Side-chain swaps in a minibinder for a HEAT repeat protein

The target is a HEAT repeat domain-containing protein from the archaeal family Sulfolobaceae, and the sequence used here may be just one domain of it. Its binding site is mostly helical, with aromatic and aliphatic side chains lying among charged ones.

Target sequence: MELEDLLKRGEKGKILSMNPREIVPRLIQLLSSNDKDVKHASWEVIQEMIEKGSFNDKETFLSLLCYPDEGSRYRVWNLVPKVLNNMISEGELLSRADCLSQLLKSNNLEVRALAWYQTLPPLLHVLRKIPCSIINYCESIGGEWKELVSESCNEVRKVCSEN

Starting binder, 85 residues: MEFERFIKLLEKIVERIQEMKKNKPSRKAIAKLLKELREVNRAIRRTVRRARRARRLSRKDRNSIARIDSLQDQLANLIADLIDD

A model of the two together, with the target as the first chain:
């Protein structure tokens, strides 16, 4: 049975029993699938492998920080707090900071707002003033999302004003 | 205790997101839900911090905190799925 079919059926247990080395490359390809059920299920398997320690290839994880599909890259960045100073170092994270900046500058309002609200704050102590040059992408978020992100914008502005 | 209340609140938010995924929700509806989740998460952090500082975490409390962590992980993925659609 193909990996895609197992993912569609929600047979995560069978997939997790497989050899990660054999299935991880295909799971990564499926992170850009046009079938949203397959795309989302592939991430759930990868995330569980990382959390259980059966996925411990840091070079592969670092490459996912710059994954082309914006939605999947957003998911990878949200997992960073769980792997920082374990699988990956702060220096290794900093060298990929531009790939987070792309989320913070996203033309997709929902992705941009969530990157400022949820993704960035846990990482601000590592990224320090890197978000300062693009803070206008937070401050320009208006309407229904303004209240959601305003605390994050203020926190970043505060960091940017420190010497 | 207070942790059981948080579990019920998070489970209700999970149900709301799952229903929203079926109906292509408005940007306003998503933002409102995220604001509610933010307030619940703030309350959880304050309560856990207070309990740890007082060193009054029972085994039941620790089990409830583990359940809360699991629900928060599920919610993060559901929110990502919601905006990806």
């Amino acid at each position: 049975m193909e990996l895609e079919d197992l993912l569609k059926r929600g047979e995560k247990g069978k997939i997790l029993s497989m050899n990660p080395r054999e299935i991880v490359p295909r799971l990564i390809q499926l992170l850009s699938s046009n079938d949203k059920d397959v795309k989302h299920a592939s991430w759930e398997v990868i995330q569980e492998m990382i959390e259980k320690g059966s996925f411990n290839d840091k070079e592969t994880f670092l490459s996912l920080l710059c994954y082309p599909d914006e939605g999947s890259r957003y998911r990878v960045w949200n997992l960073v707090p769980k792997v920082l100073n374990n699988m990956i170092s702060e220096g290794e994270l900093l060298s990929r900071a531009d790939c987070l900046s792309q989320l913070l500058k996203s033309n997709n309002l929902e992705v941009r707002a969530l990157a400022w609200y949820q993704t960035l704050p846990p990482l601000l102590h590592v990224l320090r003033k890197i978000p300062c040059s693009i803070i206008n992408y937070c401050e320009s978020i208006g309407g229904e999302w303004k209240e959601l992100v305003s605390e994050s914008c203020n926190e970043v502005r505060k960091v940017c004003s420190e010497n | 205790m207070e942790f059981e209340r948080f579990i019920k609140l998070l489970e209700k938010i999970v149900e709301r997101i799952q229903e929203m995924k079926k109906n292509k929700p408005s940007r306003k509806a998503i933002a409102k839900l995220l604001k509610e989740l933010r307030e619940v998460n703030r309350a959880i952090r304050r309560t856990v911090r207070r309990a740890r500082r007082a060193r009054r975490l029972s085994r039941k409390d620790r089990n409830s905190i583990a359940r809360i962590d699991s629900l928060q992980d599920q919610l993060a993925n559901l929110i990502a799925d919601l905006i990806d659609d």

The binder meets this site with two helices. Helix 2 lies along the target's Leu114, Tyr117, Trp145 and Leu148 and the acidic Glu110, Glu144, Glu147 and Glu151. Helix 3 reaches the target's Lys39, His40, Trp43, Tyr74, Arg75 and Lys82. All structures here, and all gains, losses and ties, are computed estimates rather than measurements. Each mutant is made from the running best and compared with it.

We begin in helix 3, with phenylalanine in place of Ala80. The alanine rests against the target's Tyr74 and Arg75, and its backbone hydrogen-bonds to Arg75. Predicted affinity after this swap is greatly reduced. The ring touches the target's Gly71, Tyr74, Val111 and Leu114, but the contacts with Arg75 disappear, as does the salt bridge to it from binder Asp84. The space is probably too tight for a ring, which disturbs the polar contacts nearby.

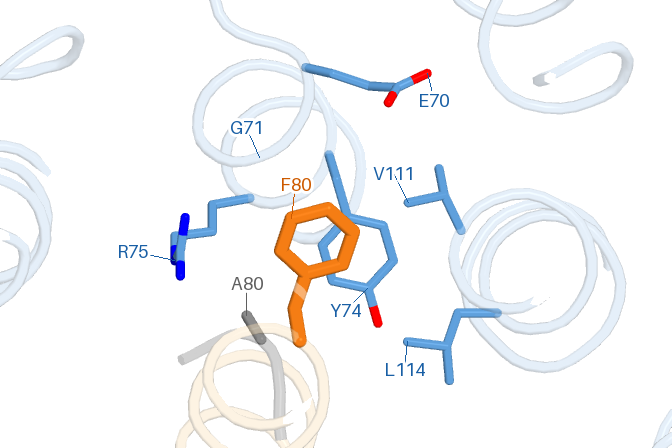
Phenylalanine in place of Ala80, with the old side chain gray, the new one orange and target residues, including Tyr74, Arg75, Val111 and Leu114, blue. Each close-up shows one of several predicted models, with close polar atoms joined by dashes; the text goes by what most predictions agree on, which may be fewer bonds.

The next mutant has serine in place of the binder's Asp69, a helix 3 residue with no lasting contact with the target. In this model, the swap appears to leave binding no better or worse. Serine finds no partner either, which likely explains the tie. The starting design remains the running best.

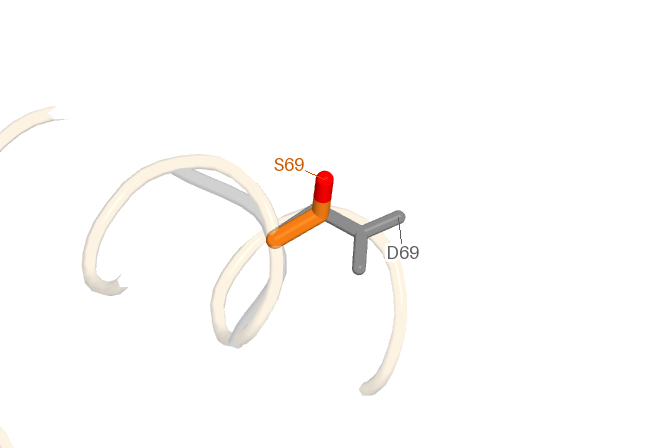
Serine in place of binder Asp69, with no target residue near enough to draw.

Now take valine in place of Leu34, in helix 2, where the leucine lies against the target's Leu114, Trp145 and Leu148. Next to the running best, this mutant is predicted to bind better. Valine keeps those partners and adds the target's Tyr117, although binder Lys35 loses its packing and salt bridge with target Glu147. A shorter hydrophobic side chain may let the helix settle more comfortably on this patch. Val34 is carried forward.

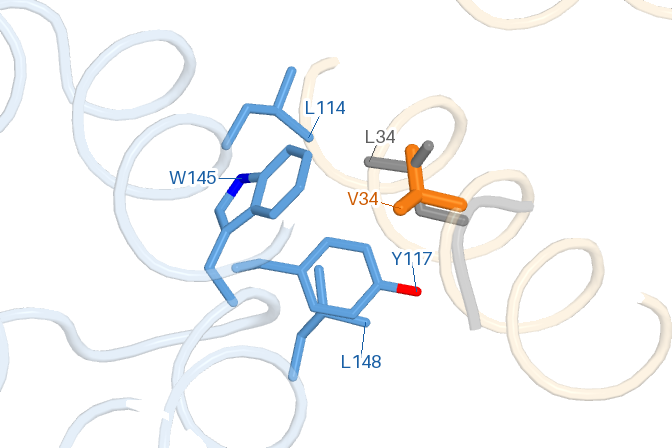
Valine in place of Leu34, among target Leu114, Tyr117, Trp145 and Leu148.

In helix 3, consider glutamine in place of Asn77, which hydrogen-bonds to the target's Trp43 and Gln47. With this swap included, the binder is expected to track the running best closely. The longer amide keeps the bond to Trp43 and drops the one to Gln47, suggesting that the latter adds little. Asn77 stays.

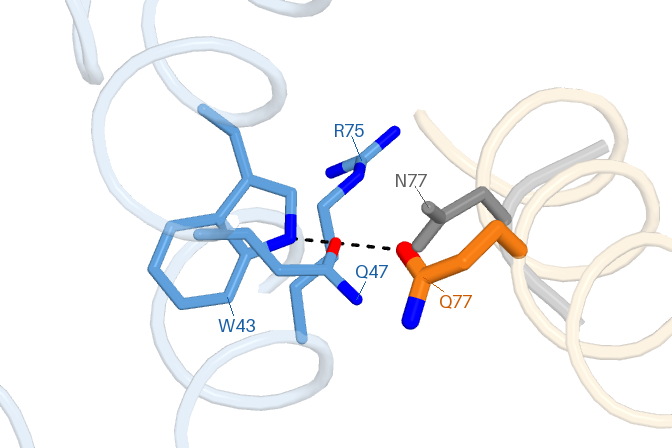
Glutamine in place of Asn77, with target Trp43, Gln47 and Arg75.

Further along that helix comes tyrosine in place of Ile79, which only grazes the target's Leu114. The prediction flags a steep drop in affinity. Tyrosine lies against the target's Leu114, Tyr117 and Gln118 and hydrogen-bonds to Gln118. Meanwhile binder Lys28 and Lys35 lose contacts with target Glu144, and binder Arg38 gives up target Leu148 while gaining a salt bridge to Glu151. The bulky ring may win its own contacts by unseating helix 2, and it is not kept.

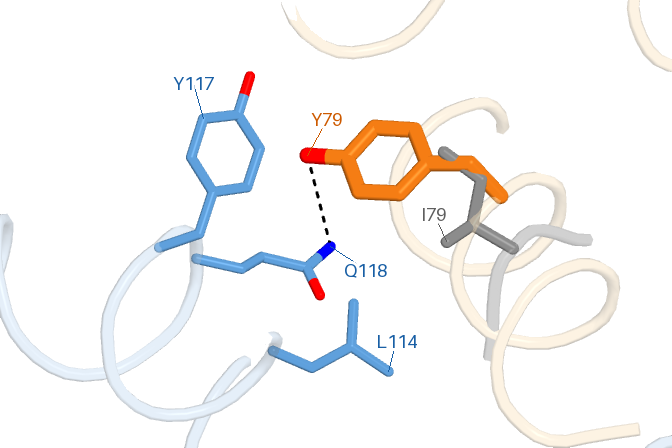
Tyrosine in place of Ile79, with target Leu114, Tyr117 and Gln118.

Next is valine in place of Asp73, a helix 3 residue that forms a salt bridge with the target's Lys82 and sits near the like charge of its Glu51. Put simply, the modelled binder sticks less tightly. Valine touches the target's Asn78, and binder Ser70 and Ala76 gain contacts, but Ala31, Val34 and Lys35 in helix 2 lose some. The salt bridge seems to be worth more than relief from the nearby repulsion, so Asp73 stays.

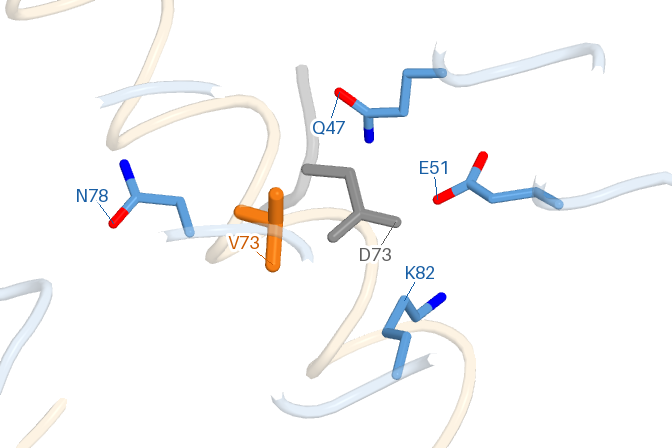
Valine in place of Asp73, with target Gln47, Glu51, Asn78 and Lys82.

A double mutant puts leucine in place of Val34 and glutamine in place of Asp81. The valine touches the target's Leu114, Tyr117, Trp145 and Leu148. The aspartate, in helix 3, touches target His40 and pairs with Arg75, close to the acidic Glu44. Computed affinity after these swaps is reduced, and neither is kept. Leu34 gains a backbone hydrogen bond to Tyr117 but misses Leu114, while Gln81 stays on His40 and exchanges the salt bridge for a hydrogen bond to Glu44. Leucine has already fared worse than valine alone, so it may account for the loss, leaving the glutamine's effect unknown.

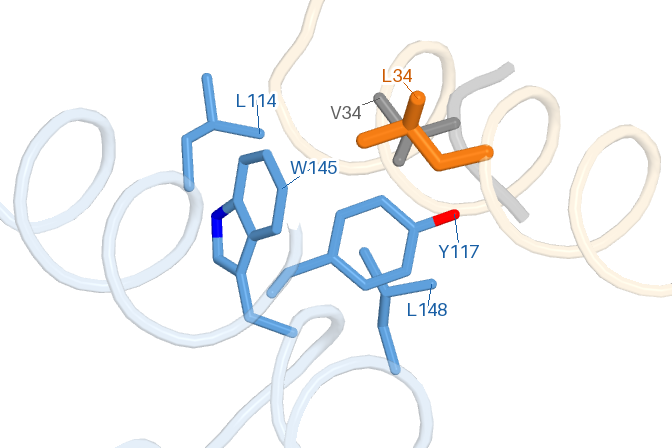
Leucine in place of Val34, with target Leu114, Tyr117, Trp145 and Leu148.

In helix 2, take isoleucine in place of Lys28 together with arginine in place of Lys35. Lys28 leans on the target's Glu144, and Lys35 hydrogen-bonds to that residue's backbone. In this model, the pair appears to make binding neither stronger nor weaker. Both contacts survive, and Arg35 also touches target Leu148. The new residues probably do much the same work as the lysines, which remain in the running best.

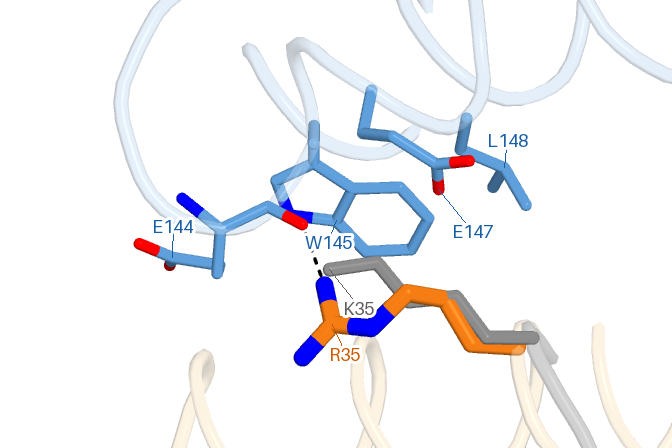
Arginine in place of Lys35, with target Glu144, Trp145, Glu147 and Leu148.

Another helix 2 pair is arginine in place of Lys28 and isoleucine in place of Ala31. Both old residues touch the target's Glu144, and the alanine also touches its Trp145. Compared with the running best, this mutant is predicted to bind worse. Arg28 adds a salt bridge to Glu144 and Ile31 keeps the alanine's partners, but binder Ile30 and Val34 come away from Trp145, and Val34 from target Leu114 too. Bulk at position 31 may prop the helix off the surface, though neither swap is tested alone. Both are dropped.

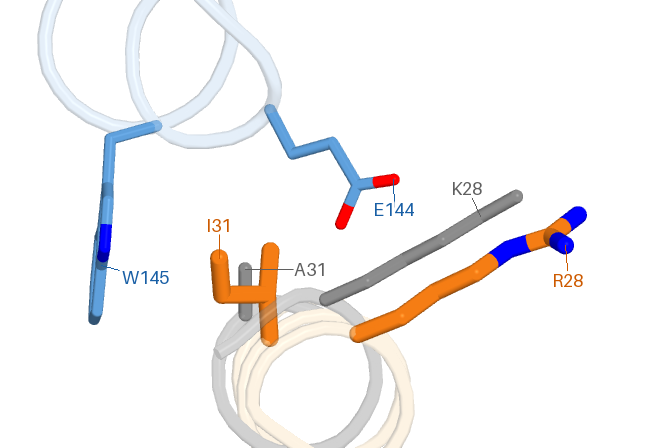
Isoleucine in place of Ala31 and arginine in place of Lys28, with target Glu144 and Trp145.

Now consider tryptophan in place of Val34, on the patch formed by the target's Leu114, Tyr117, Trp145 and Leu148. As long as it carries this swap, the binder is expected to underperform the running best. Tryptophan reaches the same residues, but other contacts shift. Binder Arg27 moves its packing from target Glu110 to Glu144 and Trp145, binder Lys35 moves from Glu144 to Glu147, and binder Ala80 stops resting on target Arg75. Since valine outdoes both leucine and tryptophan, a compact side chain seems to fit best, and Val34 stays.

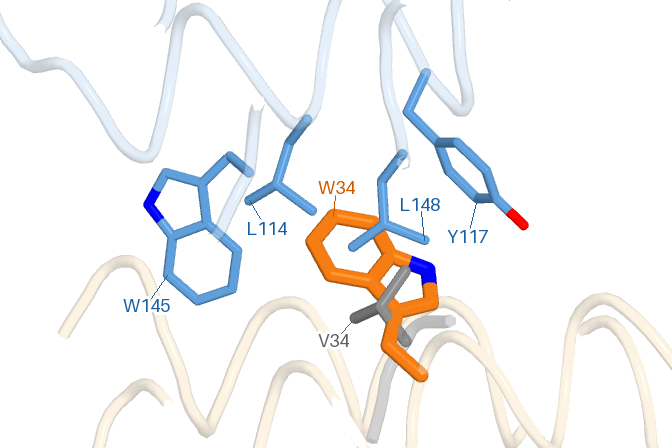
Tryptophan in place of Val34, with target Leu114, Tyr117, Trp145 and Leu148.

The next mutant has glutamate in place of Arg27 and serine in place of Ala31, both in helix 2. The arginine lies against the target's Glu110 in a salt bridge, and the alanine touches its Glu144 and Trp145. The prediction flags a rise in affinity. Glu27 rests on Trp145 and hydrogen-bonds to it, while Ser31 stays small and keeps the alanine's partners. A carboxylate can accept a hydrogen bond from the indole NH, which may outweigh the lost bridge and the like charge of Glu110. Neither swap can be credited alone, and both join Val34 in the running best.

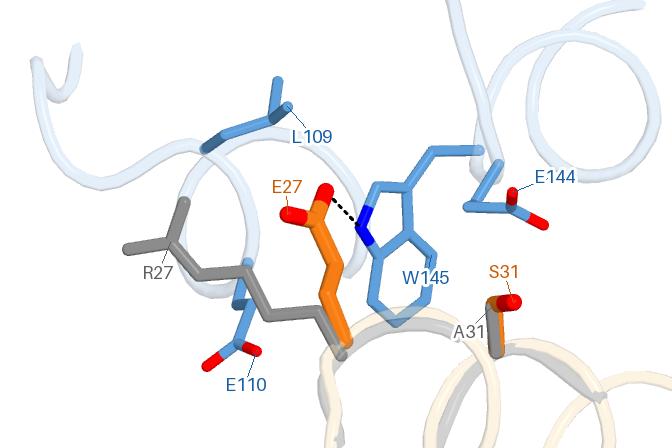
Glutamate in place of Arg27 and serine in place of Ala31, with target Leu109, Glu110, Glu144 and Trp145.

Then comes aspartate in place of Asn41, a helix 2 residue that has no stable partner on the target. In short, the modelled binder sticks just as before. The aspartate also stays out of contact, so its charge probably matters little. Asn41 is retained.

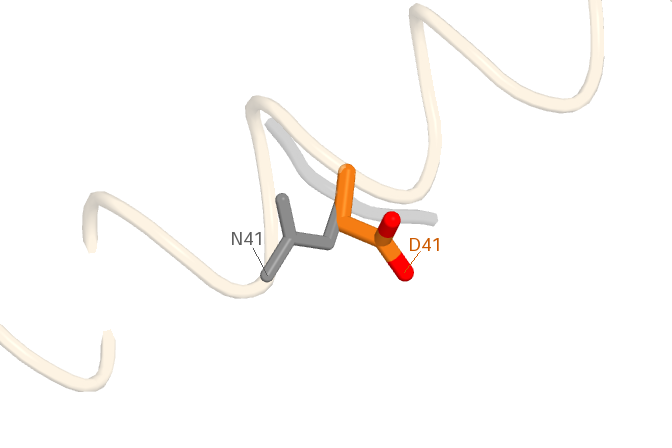
Aspartate in place of Asn41, with no target residue close enough to show.

Later in helix 2 we have glutamate in place of Arg52, which likewise does not engage the target. Predicted affinity after the swap is essentially unchanged. Glutamate makes no lasting contact, and the position seems too remote for even a charge reversal to register. The running best keeps Arg52.

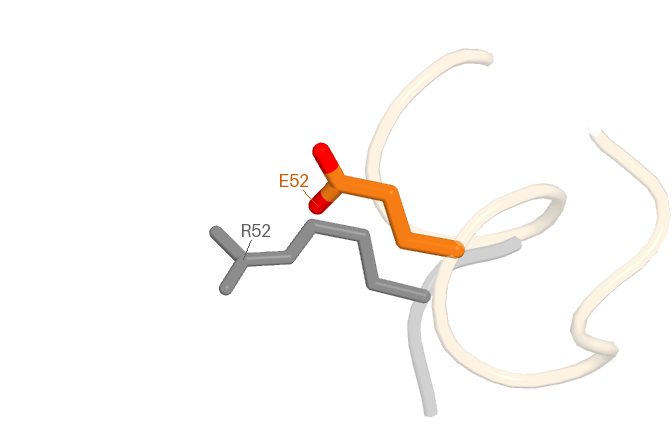
Glutamate in place of Arg52, with no target residue in range.

Consider alanine in place of Lys28, the helix 2 lysine that leans on the target's Glu144. In this model, the swap appears to leave binding about where it was. Alanine still touches Glu144, and binder Ser31 gains a hydrogen bond to that residue's backbone. The lysine's length and charge look dispensable, but with no gain the swap is not carried forward.

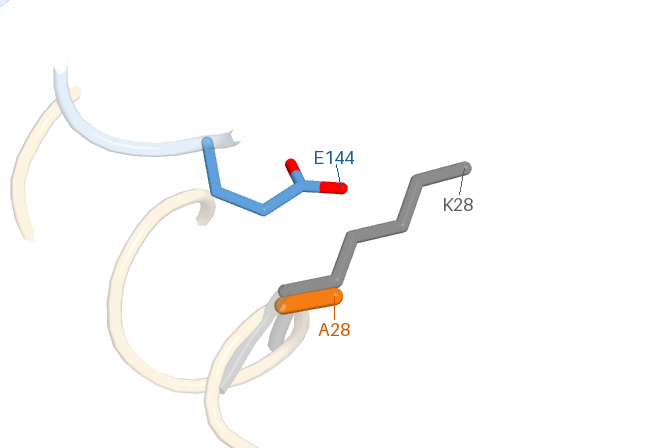
Alanine in place of Lys28, beside target Glu144.

Now take lysine in place of Arg38, in helix 2, with glycine in place of Ala80, in helix 3. The arginine lies on the target's Tyr117 and Leu148 and pairs with its Glu147, while the alanine sits against target Tyr74 and Arg75. Next to the running best, this mutant is predicted to bind far worse. Lys38 keeps the packing but pairs with target Glu151 instead. Gly80 retains only the backbone hydrogen bond to Arg75, and binder Ile83 loses Tyr74. Glycine removes a well-placed methyl group and tends to destabilize helices, a plausible cause, although the lysine may share the blame. Neither swap is kept.

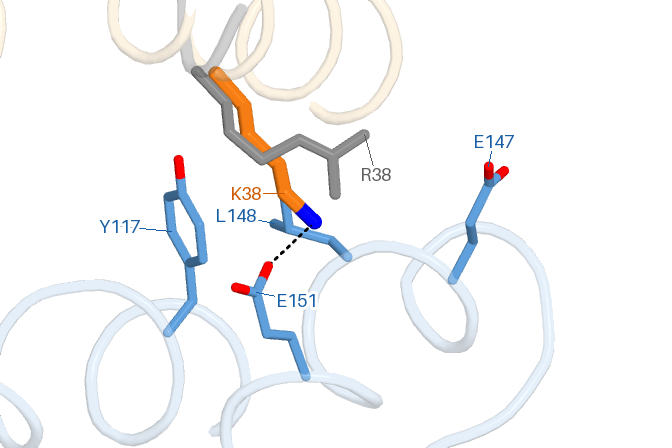
Lysine in place of Arg38, with target Tyr117, Glu147, Leu148 and Glu151.

The best design overall has glutamate in place of Arg27, serine in place of Ala31 and valine in place of Leu34. It is predicted to bind far better than the starting design, and its interface is modelled with confidence.

Final sequence: MEFERFIKLLEKIVERIQEMKKNKPSEKAISKLVKELREVNRAIRRTVRRARRARRLSRKDRNSIARIDSLQDQLANLIADLIDD

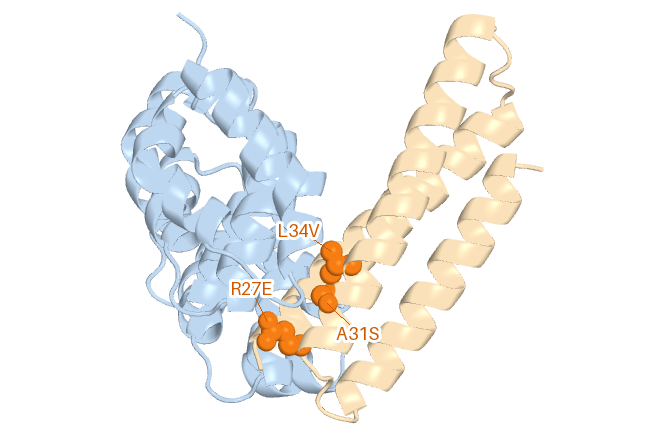
The whole final complex, with the target pale blue, the binder pale orange and the side chains that differ from the start as orange spheres.

What does this target want from a binder? On helix 2, the predictions favor a compact hydrophobic residue, valine, at position 34, against the target's Leu114, Tyr117 and Leu148. They also favor Glu27 together with a small Ser31 beside target Trp145. Binder Arg38 and Arg42 supply salt bridges to target Glu147 and Glu151, though neither is tested alone. On helix 3, they favor alanine at position 80 against target Tyr74 and Arg75, isoleucine over tyrosine at 79, and aspartate at 73 facing target Lys82. Binder Asn77, Asp81, Ile83 and Asp84 complete that face, with either amide serving at 77.

The swaps tried at binder positions 41, 52 and 69, and alanine at 28, make little predicted difference. The main thing to avoid is added bulk where the helices lie close to the target: aromatic rings at 34, 79 and 80 all lower predicted affinity, even when they make new contacts. The predictions also disfavor pairing Arg28 with Ile31 and, more strongly, Lys38 with Gly80.